The target is the tellurite resistance protein TerB from Alphaproteobacteria, possibly a single domain of it.

Target sequence: MSTISHQTALVYTMVIVSAADRNMTDSEILTIGEIVRTLPVFRDYDRDLLPTAAADCAAMLGQDEGLEAVLGLIQEALPERLRETAYALACDVAAADESLGQEELRLLEIIRHRLDINRLHAAAIEKGAAARYAHA

Starting minibinder: SDDDDDDDDEREREYYAQLILMYLFVIAHLLNDPRISEEERERLRRKFERAYERYRRLAGEEAAEEAREELEEILQ

Computed backbone of the complex, before any changes:
Amino acid sequence: MSTISHQTALVYTMVIVSAADRNMTDSEILTIGEIVRTLPVFRDYDRDLLPTAAADCAAMLGQDEGLEAVLGLIQEALPERLRETAYALACDVAAADESLGQEELRLLEIIRHRLDINRLHAAAIEKGAAARYAHA
Amino acid sequence: SDDDDDDDDEREREYYAQLILMYLFVIAHLLNDPRISEEERERLRRKFERAYERYRRLAGEEAAEEAREELEEILQ
Repeated sequence: MSTISHQTALVYTMVIVSAADRNMTDSEILTIGEIVRTLPVFRDYDRDLLPTAAADCAAMLGQDEGLEAVLGLIQEALPERLRETAYALACDVAAADESLGQEELRLLEIIRHRLDINRLHAAAIEKGAAARYAHA
Repeated sequence: SDDDDDDDDEREREYYAQLILMYLFVIAHLLNDPRISEEERERLRRKFERAYERYRRLAGEEAAEEAREELEEILQ
């Protein structure tokens, strides 16, 4: 079983949220792109790898127990200090489109539990994402 | 320099084209999953067609044809 980089794990986290209900939107894709371009954790990430990483993730999701396999890779790859970062990125992608589907909410709960995110911290992260993507 | 400004616009266009290409590969793999419903398949197919036209406009005809060859291998 091979491991992935923590940067690839963060990309996988965003991709599974955007693909969760098979209703990926342009807003979610652009949000992933801006995150990878701007966040410090991606500073030395080769952005040319982004389509391949996302394709690999999507290919795994299409297999039996694919979501569990992807979550396992993410959990193995993330240092503890990046677990809340991963959750924050998942929330940003989920919030990028004005509609938040029930499949995305269920997946956010799964991610929160798998990464052992404190409930109060998760609520703050969710509120921050909602605030950043609010419409006037 | 002025050349940097022109290069930044071209790099940004190329990056957004790359993001649309990422989207196309993800959709192709989702379409390849036999477990999706016919309603989900039809919705994804429409999203794929719109994204492909956007990619073609951003990246040009030659790049879009190259991408189509790879995407068709995924879609069978």

Every structure here, and every gain, loss or lack of change in binding, is a computed estimate rather than a measurement.

The first mutant carries L19->W. In the reference, the best design so far, L19 lies in the binder's first helix against target G33. The predicted hold on the target becomes far looser, and no reliable bound arrangement emerges. Glycine lets a neighboring helix come very close, probably too close to admit tryptophan.

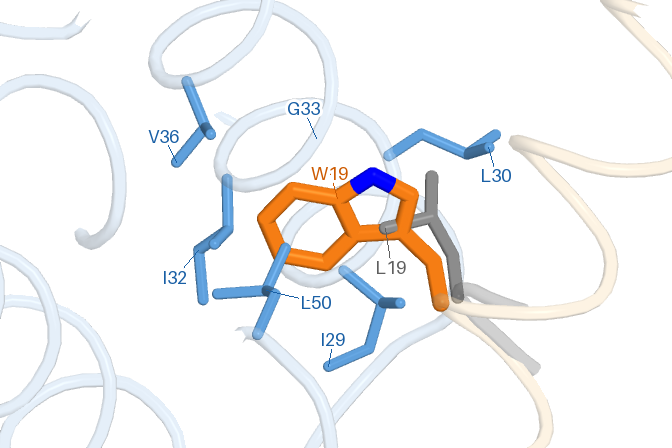
L19->W laid onto the reference pose near target I29, L30, I32, G33, V36 and L50, with the old side chain gray, the new one orange and target residues blue. Only one of the repeated predictions is pictured each time, with dashes for its possible hydrogen bonds; only those that persist from model to model count as bonds in the text.

Next comes I36->F + E40->D + R43->I + L44->Y. Binder I36, in a loop, and L44, in the second helix, rest on target R22, while E40 and R43 only graze that area. This mutant is dropped, with much worse predicted binding. It docks differently: all four new residues meet target E103, and D40 pairs with target R106 at the price of lying near E103's like charge. The new patch seems a poor substitute for the original.

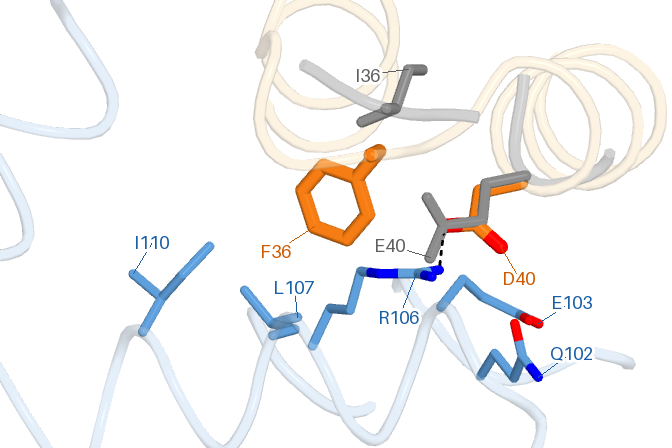
I36->F and E40->D with target Q102, E103, R106, L107 and I110, the reference laid onto the mutant's pose.

In D33->P + K47->M, the binder's loop residue D33 starts out salt-bridged to target R22, and K47 hydrogen-bonds to target N23 and the backbone of M24. The mutant is predicted to bind far less strongly than the reference and has no dependable pose. Neither new side chain can make those polar links, and proline may also distort the loop.

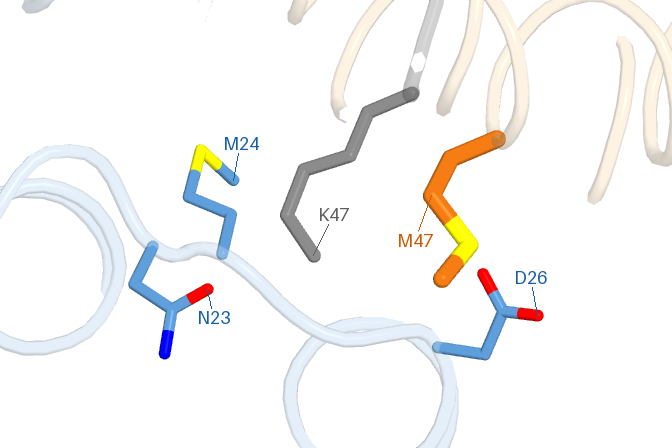
K47->M laid onto the reference pose beside target N23, M24 and D26.

The set Y15->Q + L19->S + I36->E + R54->Y spans the interface. Binder Y15 hydrogen-bonds to the backbone of target G33 and lies against R37 and R47. Binder L19 covers target G33, I36 touches target R22, and R54 pairs with target D26. The modelled hold is much looser, with no settled placement. Lost nonpolar packing is a plausible cause, though no single swap can be blamed.

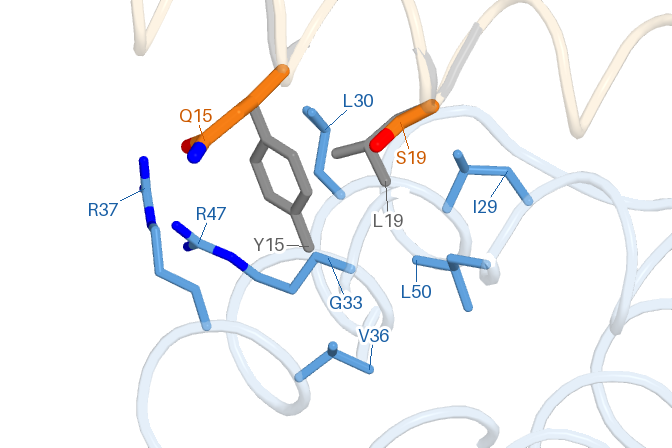
Y15->Q and L19->S laid onto the reference pose among target I29, L30, G33, V36, R37, R47 and L50.

Another mutant combines Q18->F + V26->M + D33->Q + R54->Q. Binder Q18 hydrogen-bonds to target D48 and touches P51, V26 nestles among target M24, A54 and A58, and D33 and R54 form salt bridges. It is discarded, since computed binding is far worse and the pose is uncertain. Methionine may overfill the valine's space, but both salt bridges are removed as well.

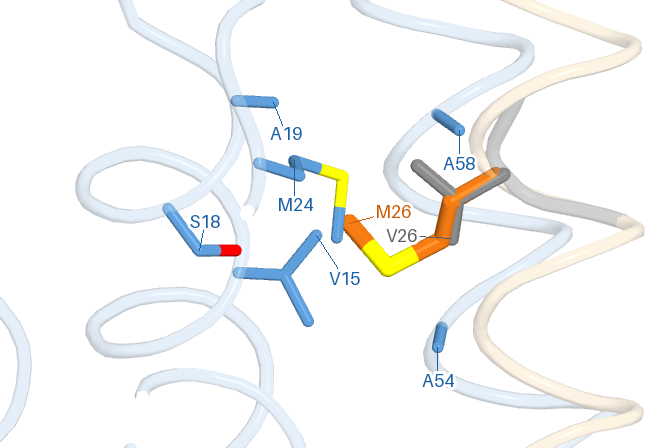
V26->M laid onto the reference pose near target V15, S18, A19, M24, A54 and A58.

With D3->G + Y23->K, one swap falls outside the interface. Binder D3 has no lasting target contact, whereas Y23 lies on target M24 and I29 and hydrogen-bonds to the M24 backbone. The mutant is expected to bind more strongly and becomes the reference. K23 still touches target I29 and adds a salt bridge to D26, while binder M22 gains target I32 and binder K47 loses its backbone bond. Lysine plausibly suits this spot by offering a nonpolar stem and a positive tip, although the two swaps are not tested separately.

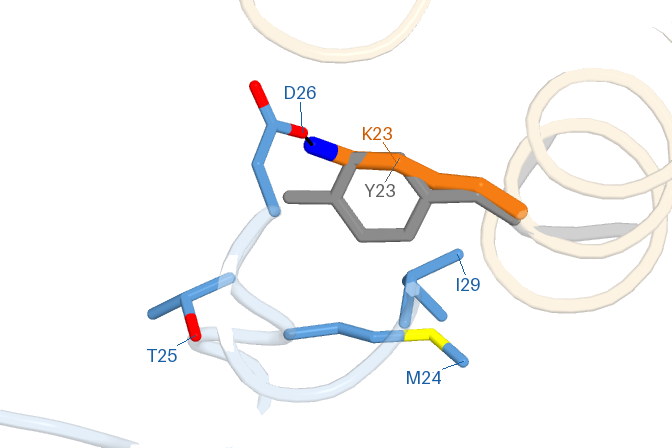
Y23->K beside target M24, T25, D26 and I29.

The single swap F25->L alters a first-helix residue that sits on target P51 and A55. The predicted hold tightens, and the swap is carried forward. L25 keeps only P51 in this model, and binder Q18 loses its bond to target D48, so added contacts cannot explain the gain. Leucine may simply fit this surface better than an aromatic ring.

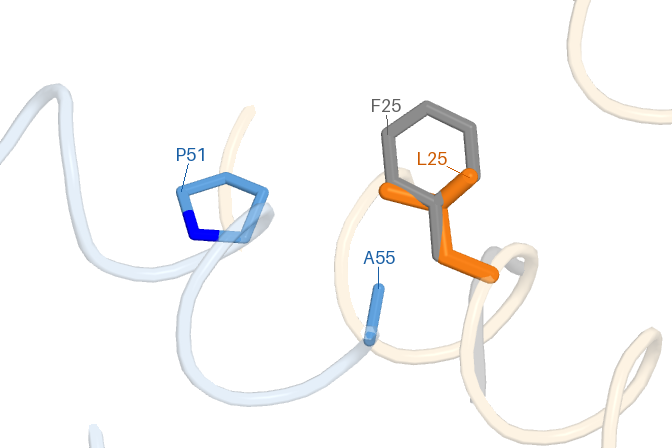
F25->L with target P51 and A55.

In Q18->I + I36->W, binder Q18 begins against target P51, now hydrogen-bonded to the backbone of target R47, and I36 begins on target R22. The mutant is set aside, with much poorer modelled binding. The binder shifts, bringing I18 to target A54 and A55 and W36 to target Q102, E103 and R106. Both aromatic replacements at position 36 accompany such a move, suggesting that bulk there disfavors the original pose, though neither is tested alone.

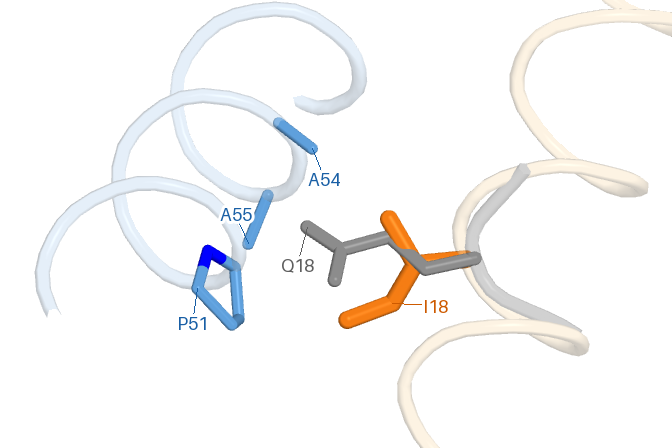
Q18->I with target P51, A54 and A55, the reference laid onto the mutant's pose.

R54->K exchanges the second-helix residue that pairs with target D26. The mutant is predicted to bind about as strongly as the reference, which stays. Lysine preserves the salt bridge, so arginine's particular shape appears unnecessary.

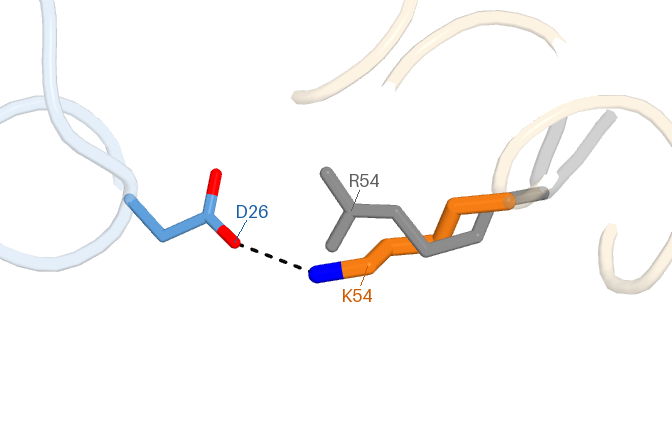
R54->K beside target D26.

L44->E puts an acid where the binder's leucine leans on target R22. The computed hold is neither appreciably tighter nor looser, and the swap is not kept. E44 forms no salt bridge with that arginine and merely brushes target N23. Binder R35 loses its links to target G62 and D64, while L19 gains target I29. This edge of the interface seems forgiving.

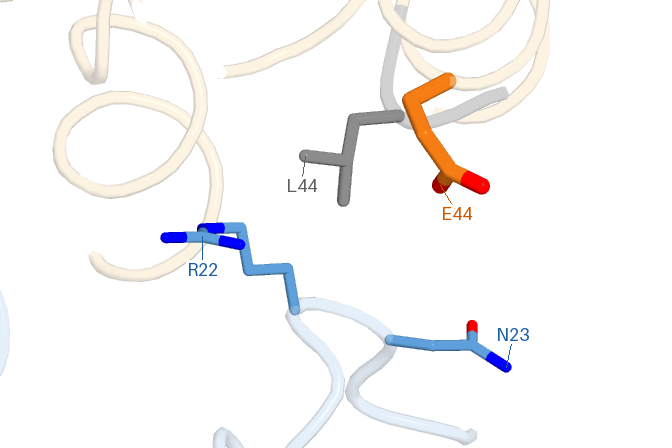
L44->E near target R22 and N23.

I36->V + R54->Q shortens the binder's loop residue on target R22 and neutralizes a partner of target D26. The prediction is no real gain or loss, leaving the reference unchanged. V36 still reaches R22, but Q54 makes no steady contact, and binder R35 loses target D64. The salt bridge from position 54 looks dispensable, perhaps because binder K23 also pairs with D26.

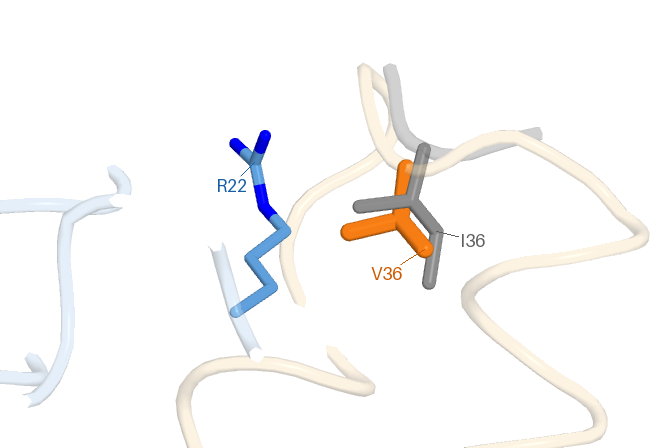
I36->V with target R22.

Y16->L + K23->Q + L25->Y + H29->R all fall in the first helix. The old residues touch, respectively, target L30, D26 and I29, P51, and A55, A58 and A59. The mutant is expected to bind less strongly than the reference and is passed over. L16 scarcely reaches L30, Q23 trades the salt bridge for hydrogen bonds to D26 and the M24 backbone, Y25 covers P51 and A55, and R29 keeps histidine's neighbors. The lost charge pair or the ring at position 25 could each contribute.

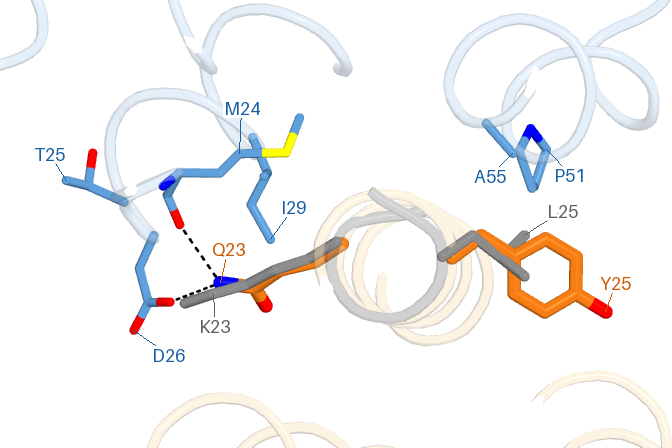
K23->Q and L25->Y with target M24, T25, D26, I29, P51 and A55.

In D2->N + Y16->Q + R68->M + Q76->N, only binder Y16 has a steady target contact, against L30. The modelled hold is tighter, and all four swaps enter the reference. Q16 only skims L30, and the other three remain clear of the target. The contacts do not account for the improvement, but they suggest that a ring at position 16 is not needed.

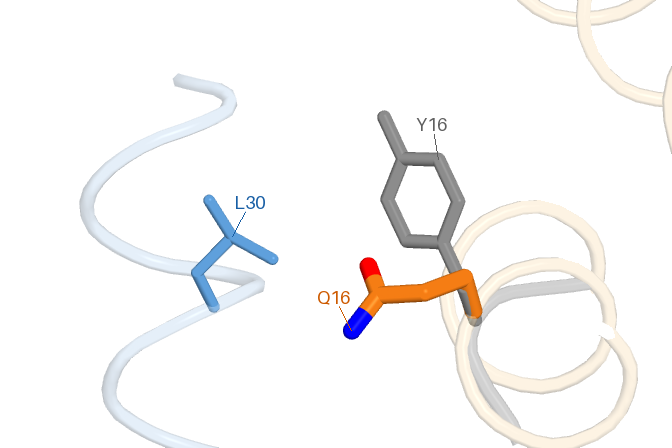
Y16->Q near target L30.

L25->Y is now tried alone, replacing a binder leucine that in the current reference touches target P51 and A55. The mutant is rejected, as predicted binding is far worse. Tyrosine touches the same two residues, while binder Q18 loses its backbone bond to target R47 and K23 gains target M24. Since leucine also outperforms phenylalanine, a ring here probably nudges the helix out of its best fit.

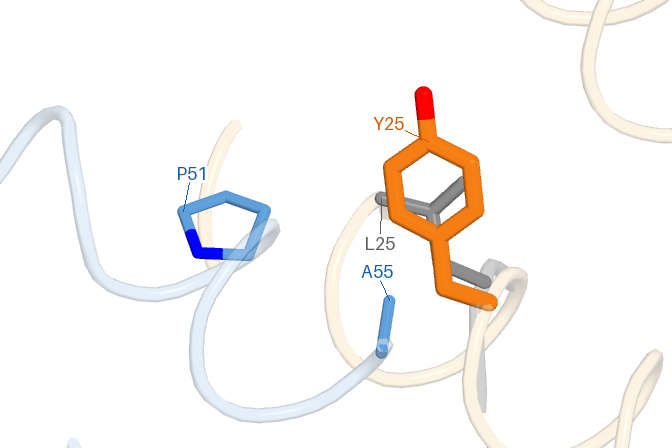
L25->Y with target P51 and A55.

Y15->Q + Q18->L + V26->F + H29->Y runs along the first helix. Binder Y15 and Q18 hydrogen-bond to the target backbone at G33 and R47, while V26 and H29 cover the target's alanine-rich stretch from A54 to A59. The mutant is computed to bind far less strongly than the reference, with no trustworthy pose. Both hydrogen-bonding groups are replaced, and the larger rings may crowd the alanines.

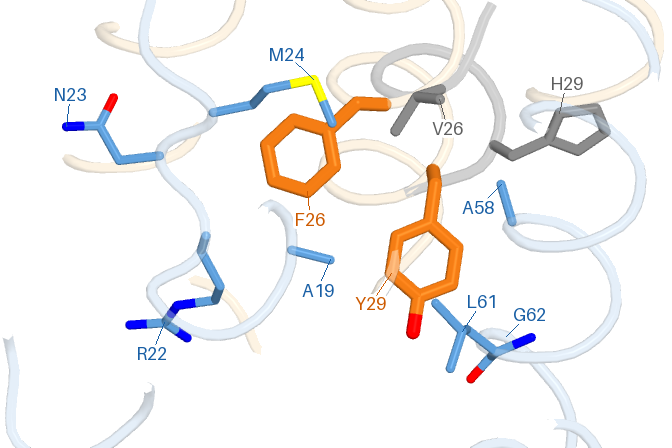
V26->F and H29->Y laid onto the reference pose near target A19, R22, N23, M24, A58, L61 and G62.

In Q18->E + L19->A + L25->Y + K47->R, binder Q18 starts on target R47 and P51, L19 on G33, L25 on P51 and A55, and K47 bonded to N23. The predicted hold is much looser, and no convincing complex forms. L25->Y is already costly alone, and alanine probably leaves a gap over G33, so little can be concluded about the other swaps.

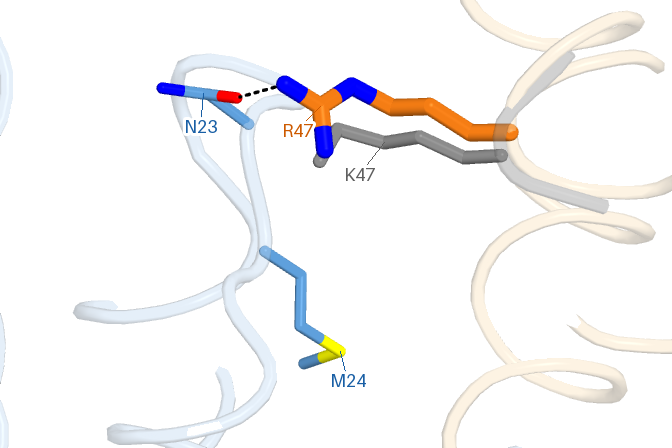
K47->R laid onto the reference pose beside target N23 and M24.

The best design carries D2->N + D3->G + Y16->Q + Y23->K + F25->L + R68->M + Q76->N. It has a confidently modelled interface and is predicted to bind far better than the starting minibinder.

Final sequence: SNGDDDDDDEREREYQAQLILMKLLVIAHLLNDPRISEEERERLRRKFERAYERYRRLAGEEAAEEAMEELEEILN

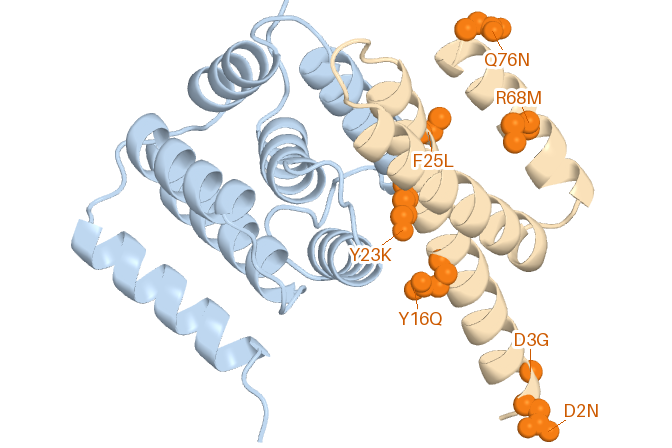
The whole final complex, with the target pale blue, the binder pale orange and side chains that differ from the start as orange spheres.

Against TerB, the predictions favor a closely fitted first helix with moderate nonpolar side chains at its center: L19 over target G33, M22 among target I29, I32, L50, P51 and A54, L25 on target P51 and A55, and V26 on target M24, A54 and A58. Binder K23 supplies a positive charge for target D26, and Y15 and Q18 hydrogen-bond to the target backbone.

Around this core, the favored design keeps H29 on the target's alanines, the acids E12 and D33 opposite target R37 and R22, and K47 bonded to target N23, although none is tested alone. Binder positions 16, 44 and 54 appear tolerant, and position 36 accepts isoleucine or valine. The predictions argue most clearly against tryptophan at 19 and aromatic rings at 25. More tentatively, they disfavor shrinking 19, enlarging 26 or 36, and removing several polar links at once.